Scientist: The target is an MSP (major sperm protein) domain-containing protein from Ditylenchus destructor.

Target sequence: MSLAVIPPAVEVAASGGVTTHRLFSLSAKRLAFKVKSTNNDHYSVNPVYGFIEPTQSAILEVTRLEGPPTKPPGDRLVIQYLEVGADVTDATELFKRGSPPHVKVALIATKKPPGRRY

Starting nanobody sequence: QVQLVESGGGLVQPGGSLRLSCAASGFTDDNFLEGWFRQDPGKEREFVAALFSGGNYTAYADSVKGRFTISRDNAKNTLYLQMNNPKPEDTAVYYCARVDLSDTRGGRRAFTYWGQGTQVTVSS

Computed backbone of the complex, before any changes:
Amino acid sequence: MSLAVIPPAVEVAASGGVTTHRLFSLSAKRLAFKVKSTNNDHYSVNPVYGFIEPTQSAILEVTRLEGPPTKPPGDRLVIQYLEVGADVTDATELFKRGSPPHVKVALIATKKPPGRRY
Amino acid sequence: QVQLVESGGGLVQPGGSLRLSCAASGFTDDNFLEGWFRQDPGKEREFVAALFSGGNYTAYADSVKGRFTISRDNAKNTLYLQMNNPKPEDTAVYYCARVDLSDTRGGRRAFTYWGQGTQVTVSS
Repeated sequence: MSLAVIPPAVEVAASGGVTTHRLFSLSAKRLAFKVKSTNNDHYSVNPVYGFIEPTQSAILEVTRLEGPPTKPPGDRLVIQYLEVGADVTDATELFKRGSPPHVKVALIATKKPPGRRY
Repeated sequence: QVQLVESGGGLVQPGGSLRLSCAASGFTDDNFLEGWFRQDPGKEREFVAALFSGGNYTAYADSVKGRFTISRDNAKNTLYLQMNNPKPEDTAVYYCARVDLSDTRGGRRAFTYWGQGTQVTVSS
């Protein structure tokens, strides 16, 4: 029933960087997914569409482009997902209608590299 | 030589409680997902609960939500499953599982490390 995205939040340098997330189907169902960003000017994702086979995971890379640190209300990824049969091979048409369930990833860009202290 | 070792299984009465433990050793990655699965003979393995090492993420199967609690003692490298109000349907072999998120070498499998299993029997 559920898609998990781990980690569910990341801190990244506002000057740029790449973070990696894993997407899991925890309910033993095959899932199709679509990844959306609330800030396409400063974030890109790869892949935008994909599938997760039952009990497996998929890898999502998030690239931060140089820009200002995170401002309210904050940036997020929105990952929509649907249960699909084994015969579905193209996810791009699945997400054009309806209100599919989703999970969110908090994206926090700071001037300092993550984990640094002064 | 990484290892996951379950313990704490046994016989429990409906409405009682039981706590499972999973001791992890030999792992060096601080960034991981750990969880519990269960399986009856002849059936597919079923997800029970998982937690992320970074905090702020836990997940439960609908069948155990509100009754089971997953937790971790990071000082002891031990994952727990607190089983409250168990039902006969919870009878199974319970497995501890882990995946390290730093492994980027084609990590399509959700969980790569598994323990030996511990039997839980809920009397009817």

All structures and binding outcomes here are computed predictions, with no experiment behind them.

Numbering each chain sequentially, what does mutating the binder's Ala110 to Leu do?

Colleague: It is predicted to diminish binding sharply. Ala110, in CDR3, rests against the target's Phe24 and Gln56, and with leucine the nanobody cannot be placed reliably. The space probably suits a methyl group better than a branched chain.

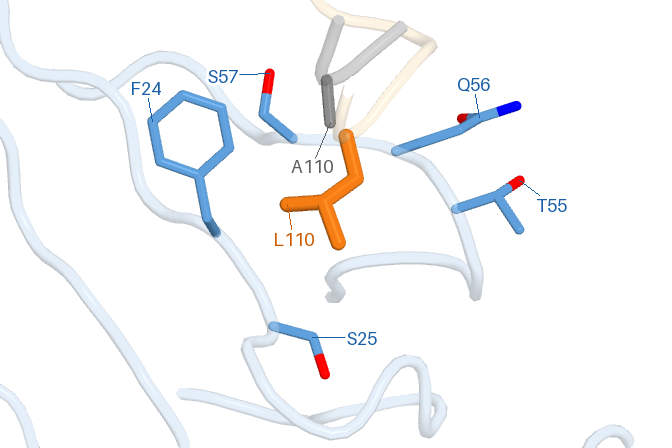
Ala110 to Leu, with the old side chain gray, the new one orange, and target residues including Phe24 and Gln56 blue. These views use one predicted model apiece and draw its polar contacts as dashes; the description keeps to bonds found in a majority of the models.

Scientist: What about Gly106 to Asp, in the same loop?

Colleague: That is predicted to boost binding, and it becomes the incumbent. Glycine has no lasting target contact, whereas aspartate lies against the target's Ile59. The binder's Gly107 also gains a backbone-to-backbone hydrogen bond with target Ser57. Being less flexible than glycine, aspartate may help hold the loop alongside that stretch.

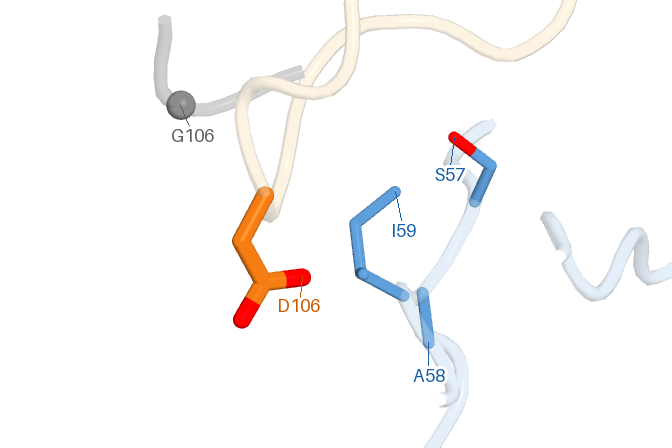
Gly106 to Asp, beside target Ser57, Ala58 and Ile59.

Scientist: With Asp106 in place, how does Leu101 to Ile fare?

Colleague: The mutation is predicted to diminish binding. This CDR3 leucine touches the target's Ile6, Arg22 and Phe24. Isoleucine loses Arg22, and the binder's Asn56 also leaves target Pro8. Both side chains are equally large and hydrophobic, so the position of the branch probably matters.

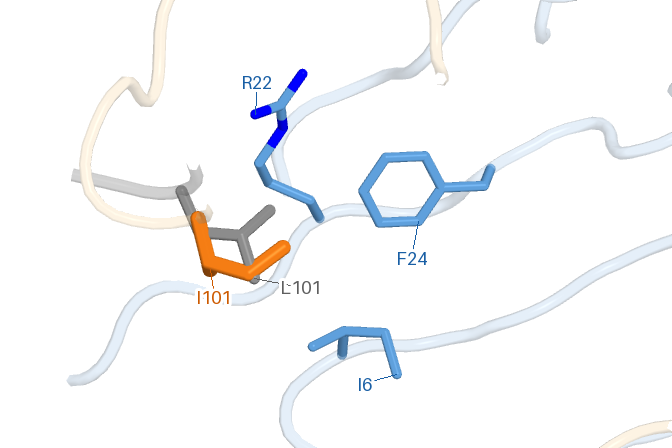
Leu101 to Ile, with target Ile6, Arg22 and Phe24.

Scientist: And Arg108 to Glu, further along CDR3?

Colleague: It is predicted to diminish binding. Arg108 sits near the target's Arg22, another positive charge, so reversal might look attractive. But its backbone hydrogen-bonds to target Ser57, while glutamate only grazes target Gln56. The binder's Asp103 also loses its backbone bond to Arg22, and its Asn56 leaves target Pro8. Those losses seem to outweigh any relief of repulsion.

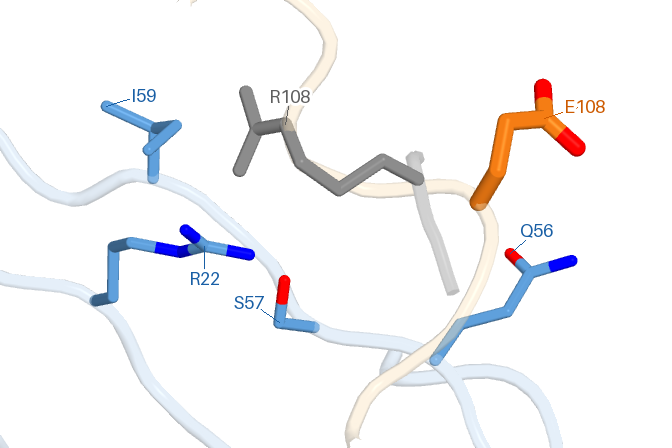
Arg108 to Glu, near target Arg22, Gln56 and Ser57.

Scientist: In CDR2, what comes of Gly54 to Asn?

Colleague: Predicted binding diminishes, although neither residue keeps hold of the target. The binder's Arg109 gains a backbone hydrogen bond to target Ser57, but Gly107 loses its own, and binder Asn56 parts from target Pro8. The effect may be indirect, through loop shape, but the contacts don't settle it.

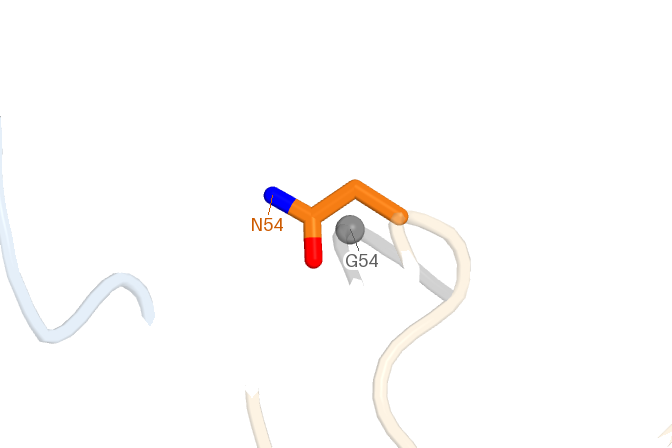
Gly54 to Asn, with no target residue near enough to draw.

Scientist: How about Tyr57 to Trp, also in CDR2?

Colleague: This is predicted to boost binding, so Trp57 joins Asp106 in the incumbent. Tyrosine covers the target's Ala4 and Ile6, and tryptophan extends that coverage to Pro8, which binder Asn56 gives up. The larger ring plausibly suits this nonpolar patch. The binder's Arg109 also gains a backbone hydrogen bond to target Arg22.

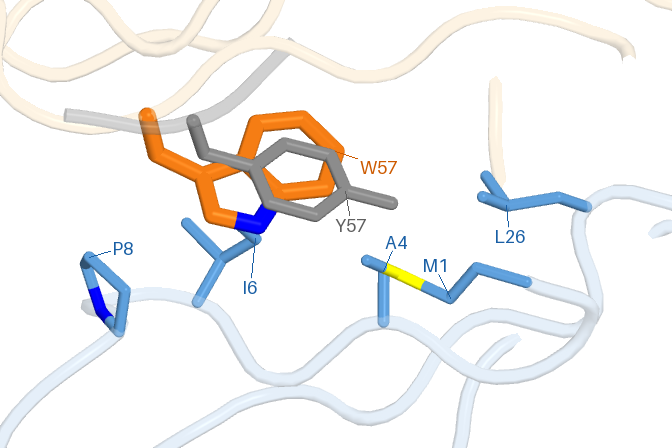
Tyr57 to Trp, with target residues including Ala4, Ile6 and Pro8.

Scientist: What does the nearby mutation Ala59 to Phe do?

Colleague: Against the new incumbent, it is predicted to diminish binding. Alanine just brushes target Leu26. Phenylalanine reaches target Ala4 and Ile6, but the binder's Trp57 loses both, and its Leu33 loses Ile6. Although binder Phe52 picks up target Tyr118, the added ring apparently competes for a surface already well covered.

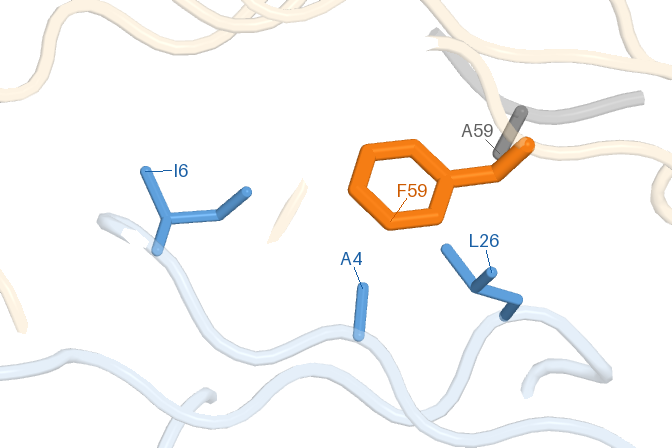
Ala59 to Phe, near target Ala4, Ile6 and Leu26.

Scientist: Back in CDR3, what about Arg109 to Asn?

Colleague: Binding is predicted to diminish. The backbone hydrogen bond to target Arg22 gives way to glancing contacts with the target's Arg22, Thr55, Gln56 and Ser57. Asparagine has the same backbone atoms, so the side chain may influence how they are positioned.

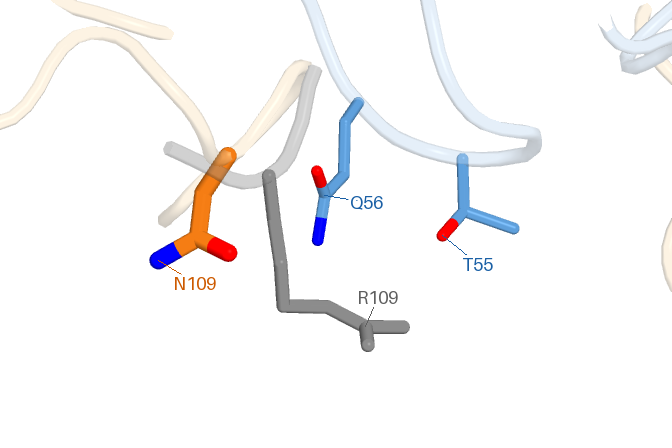
Arg109 to Asn, beside target Thr55 and Gln56.

Scientist: And Arg109 to Gly?

Colleague: That too is predicted to diminish binding. Glycine loses the same hydrogen bond and merely skims the target's Arg22, Phe24, Gln56 and Ser57, while binder Ala110 comes away from Gln56. Together, these trials suggest that arginine supports the local loop shape better than either smaller residue.

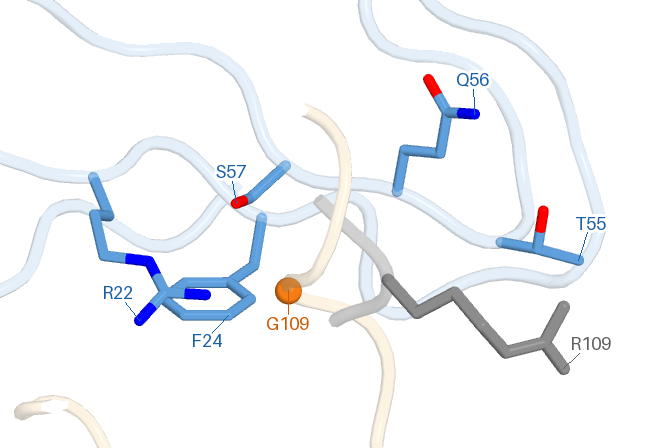
Arg109 to Gly, with target residues including Arg22, Phe24 and Gln56.

Scientist: What happens with the binder's Leu101 to Phe?

Colleague: It is predicted to diminish binding greatly. In this incumbent, leucine lies against target Arg22 and Phe24, whereas phenylalanine meets Ile6 and Phe24. Like isoleucine, it gives up Arg22, which suggests that leucine's particular shape counts for more than hydrophobicity alone.

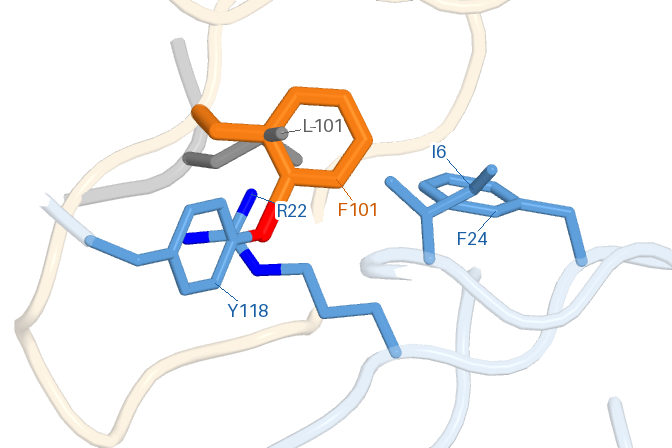
Leu101 to Phe, with target Ile6, Arg22, Phe24 and Tyr118.

Scientist: In CDR1, how does Leu33 to Met turn out?

Colleague: Predicted binding is about the same, and the incumbent keeps leucine. Both residues contact target Ile6 and Phe24, so a flexible nonpolar chain of similar size seems adequate. Binder Arg109 loses its bond to target Arg22 at no evident cost, so that bond alone probably doesn't explain the Arg109 trials.

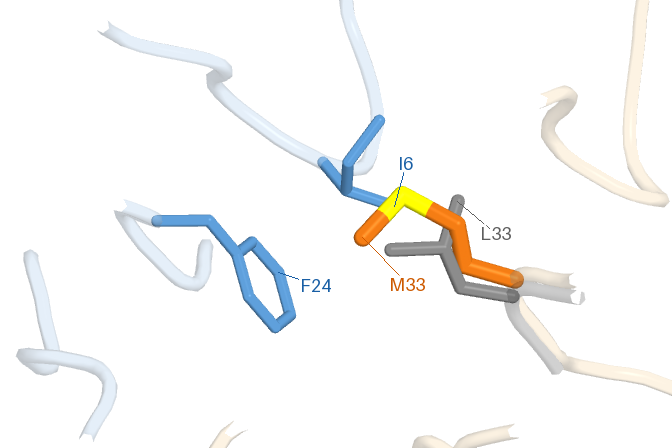
Leu33 to Met, beside target Ile6 and Phe24.

Scientist: What about Arg105 to Ser, in CDR3?

Colleague: It is predicted to leave binding essentially unchanged, and isn't carried forward. Arginine makes only faint contact with target Ile59, and serine has no consistent partner. Neither length nor charge appears to contribute much here.

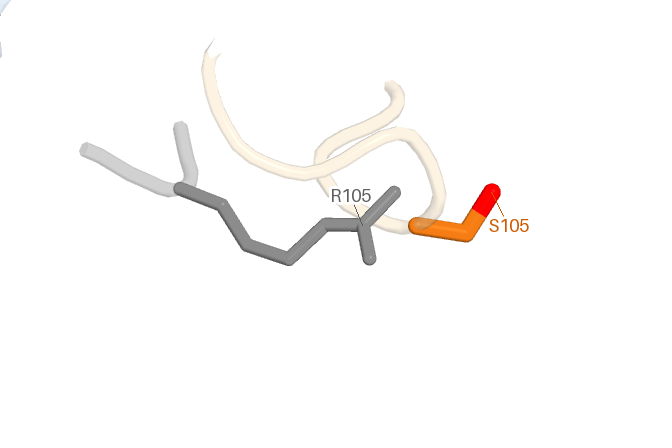
Arg105 to Ser, with the old binder overlaid on the new pose and no target residue close enough to draw.

Scientist: And Val99 to Trp, near the start of that loop?

Colleague: Predicted binding diminishes steeply. Either residue touches target Phe24, but with tryptophan the binder's Phe52 loses target Pro7 and Pro8, and its Arg109 loses the bond to target Arg22. The extra bulk may shift the nanobody enough to disturb CDR2's fit.

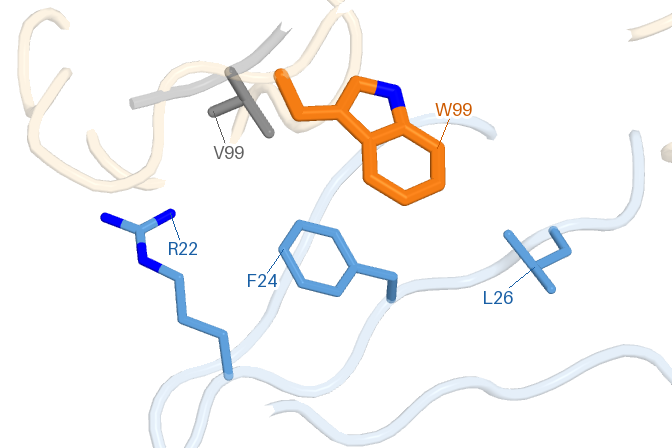
Val99 to Trp, near target Arg22, Phe24 and Leu26.

Scientist: How does the binder's Ala110 to His compare with the incumbent?

Colleague: It is predicted to diminish binding. Histidine keeps alanine's contacts with target Phe24 and Gln56 and its backbone hydrogen bond with Thr55. It even adds packing against Thr55 and a hydrogen bond to the backbone of target Ser25. The contacts don't explain the decline, though crowding would fit both this and the leucine trial.

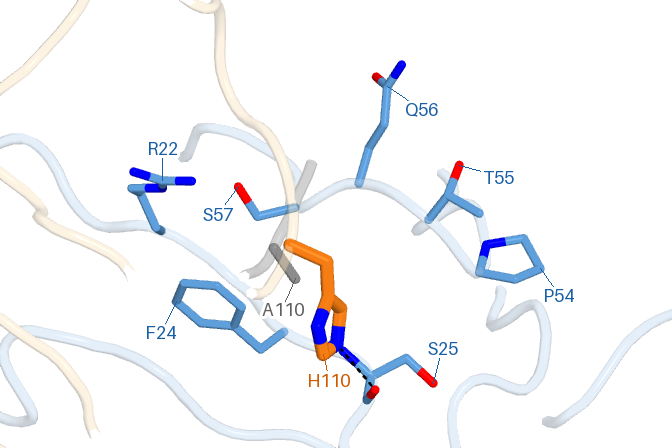
Ala110 to His, with target residues including Phe24, Ser25, Thr55 and Gln56.

Scientist: What does Gly107 to Thr do in CDR3?

Colleague: Predicted binding holds about level, so glycine stays. Its backbone hydrogen-bonds to target Gln56, whereas threonine pairs with the backbone of target Ser57 and leans on Ile59. Meanwhile, binder Arg108 loses its bonds to Ser57, and Arg109 its bond to target Arg22. The gains and losses may cancel.

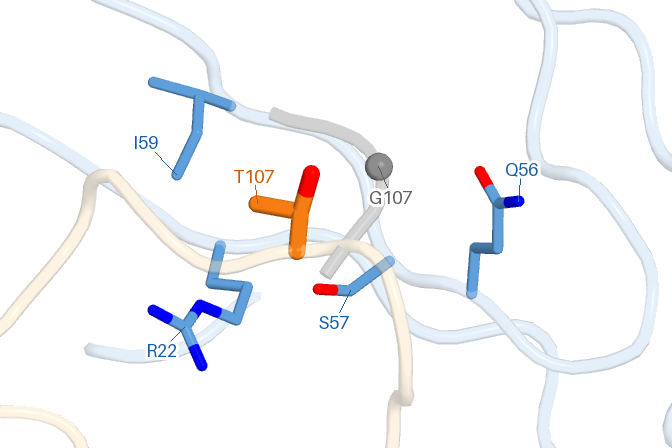
Gly107 to Thr, with target Arg22, Gln56, Ser57 and Ile59.

Scientist: And Trp57 to Val, in CDR2?

Colleague: That mutation is predicted to diminish binding severely. Tryptophan spans the target's Ala4, Ile6 and Pro8, and with valine no dependable bound arrangement emerges. Valine is nonpolar too, but probably too short to cover the patch as an aromatic ring does.

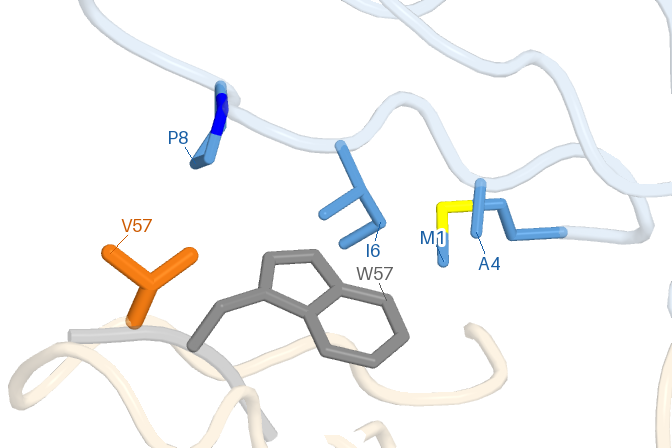
Trp57 to Val, with target Met1, Ala4, Ile6 and Pro8.

Scientist: Which design comes out best overall?

Colleague: The incumbent carrying Gly106 to Asp and Tyr57 to Trp. Together they are predicted to boost binding greatly over the start, and the interface is modelled with confidence.

Its sequence: QVQLVESGGGLVQPGGSLRLSCAASGFTDDNFLEGWFRQDPGKEREFVAALFSGGNWTAYADSVKGRFTISRDNAKNTLYLQMNNPKPEDTAVYYCARVDLSDTRDGRRAFTYWGQGTQVTVSS

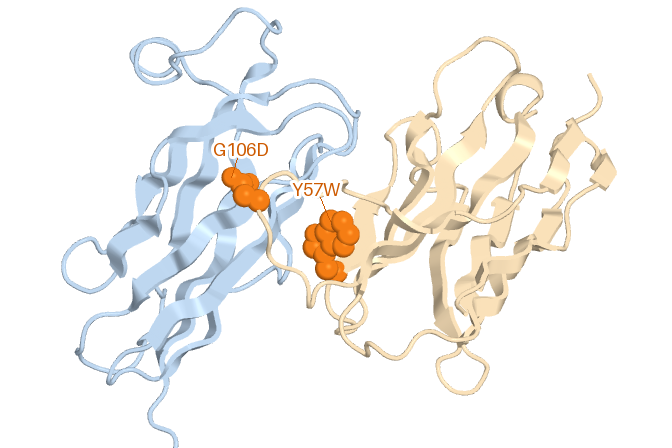
The whole final complex, with the target pale blue, the binder pale orange, and the changed side chains Asp106 and Trp57 as orange spheres.

Scientist: So what does this target want from a binder?

Colleague: The predictions favor well-fitted nonpolar cover for the target's Ala4, Ile6, Pro7, Pro8 and Phe24. On the binder, that means a large aromatic at 57, leucine or methionine at 33, compact valine at 99, leucine at 101 and small alanine at 110. Binder Phe52 covers Ile6 and the prolines, and framework Phe47 meets target Leu26, though no trial varies either.

They also favor a CDR3 whose backbone hydrogen-bonds to the target's Arg22 and its Thr55 to Ser57 stretch. Keep the binder's arginines at 108 and 109, and aspartate at 106, which in the final model both touches target Ile59 and hydrogen-bonds to its backbone. Binder positions 105 and 107 look more tolerant.

The predictions argue against extra bulk at binder positions 59, 99 and 110, reshaping Leu101, shrinking Trp57 or replacing Gly54 with asparagine. A new contact or a complementary charge is best judged by what it displaces elsewhere.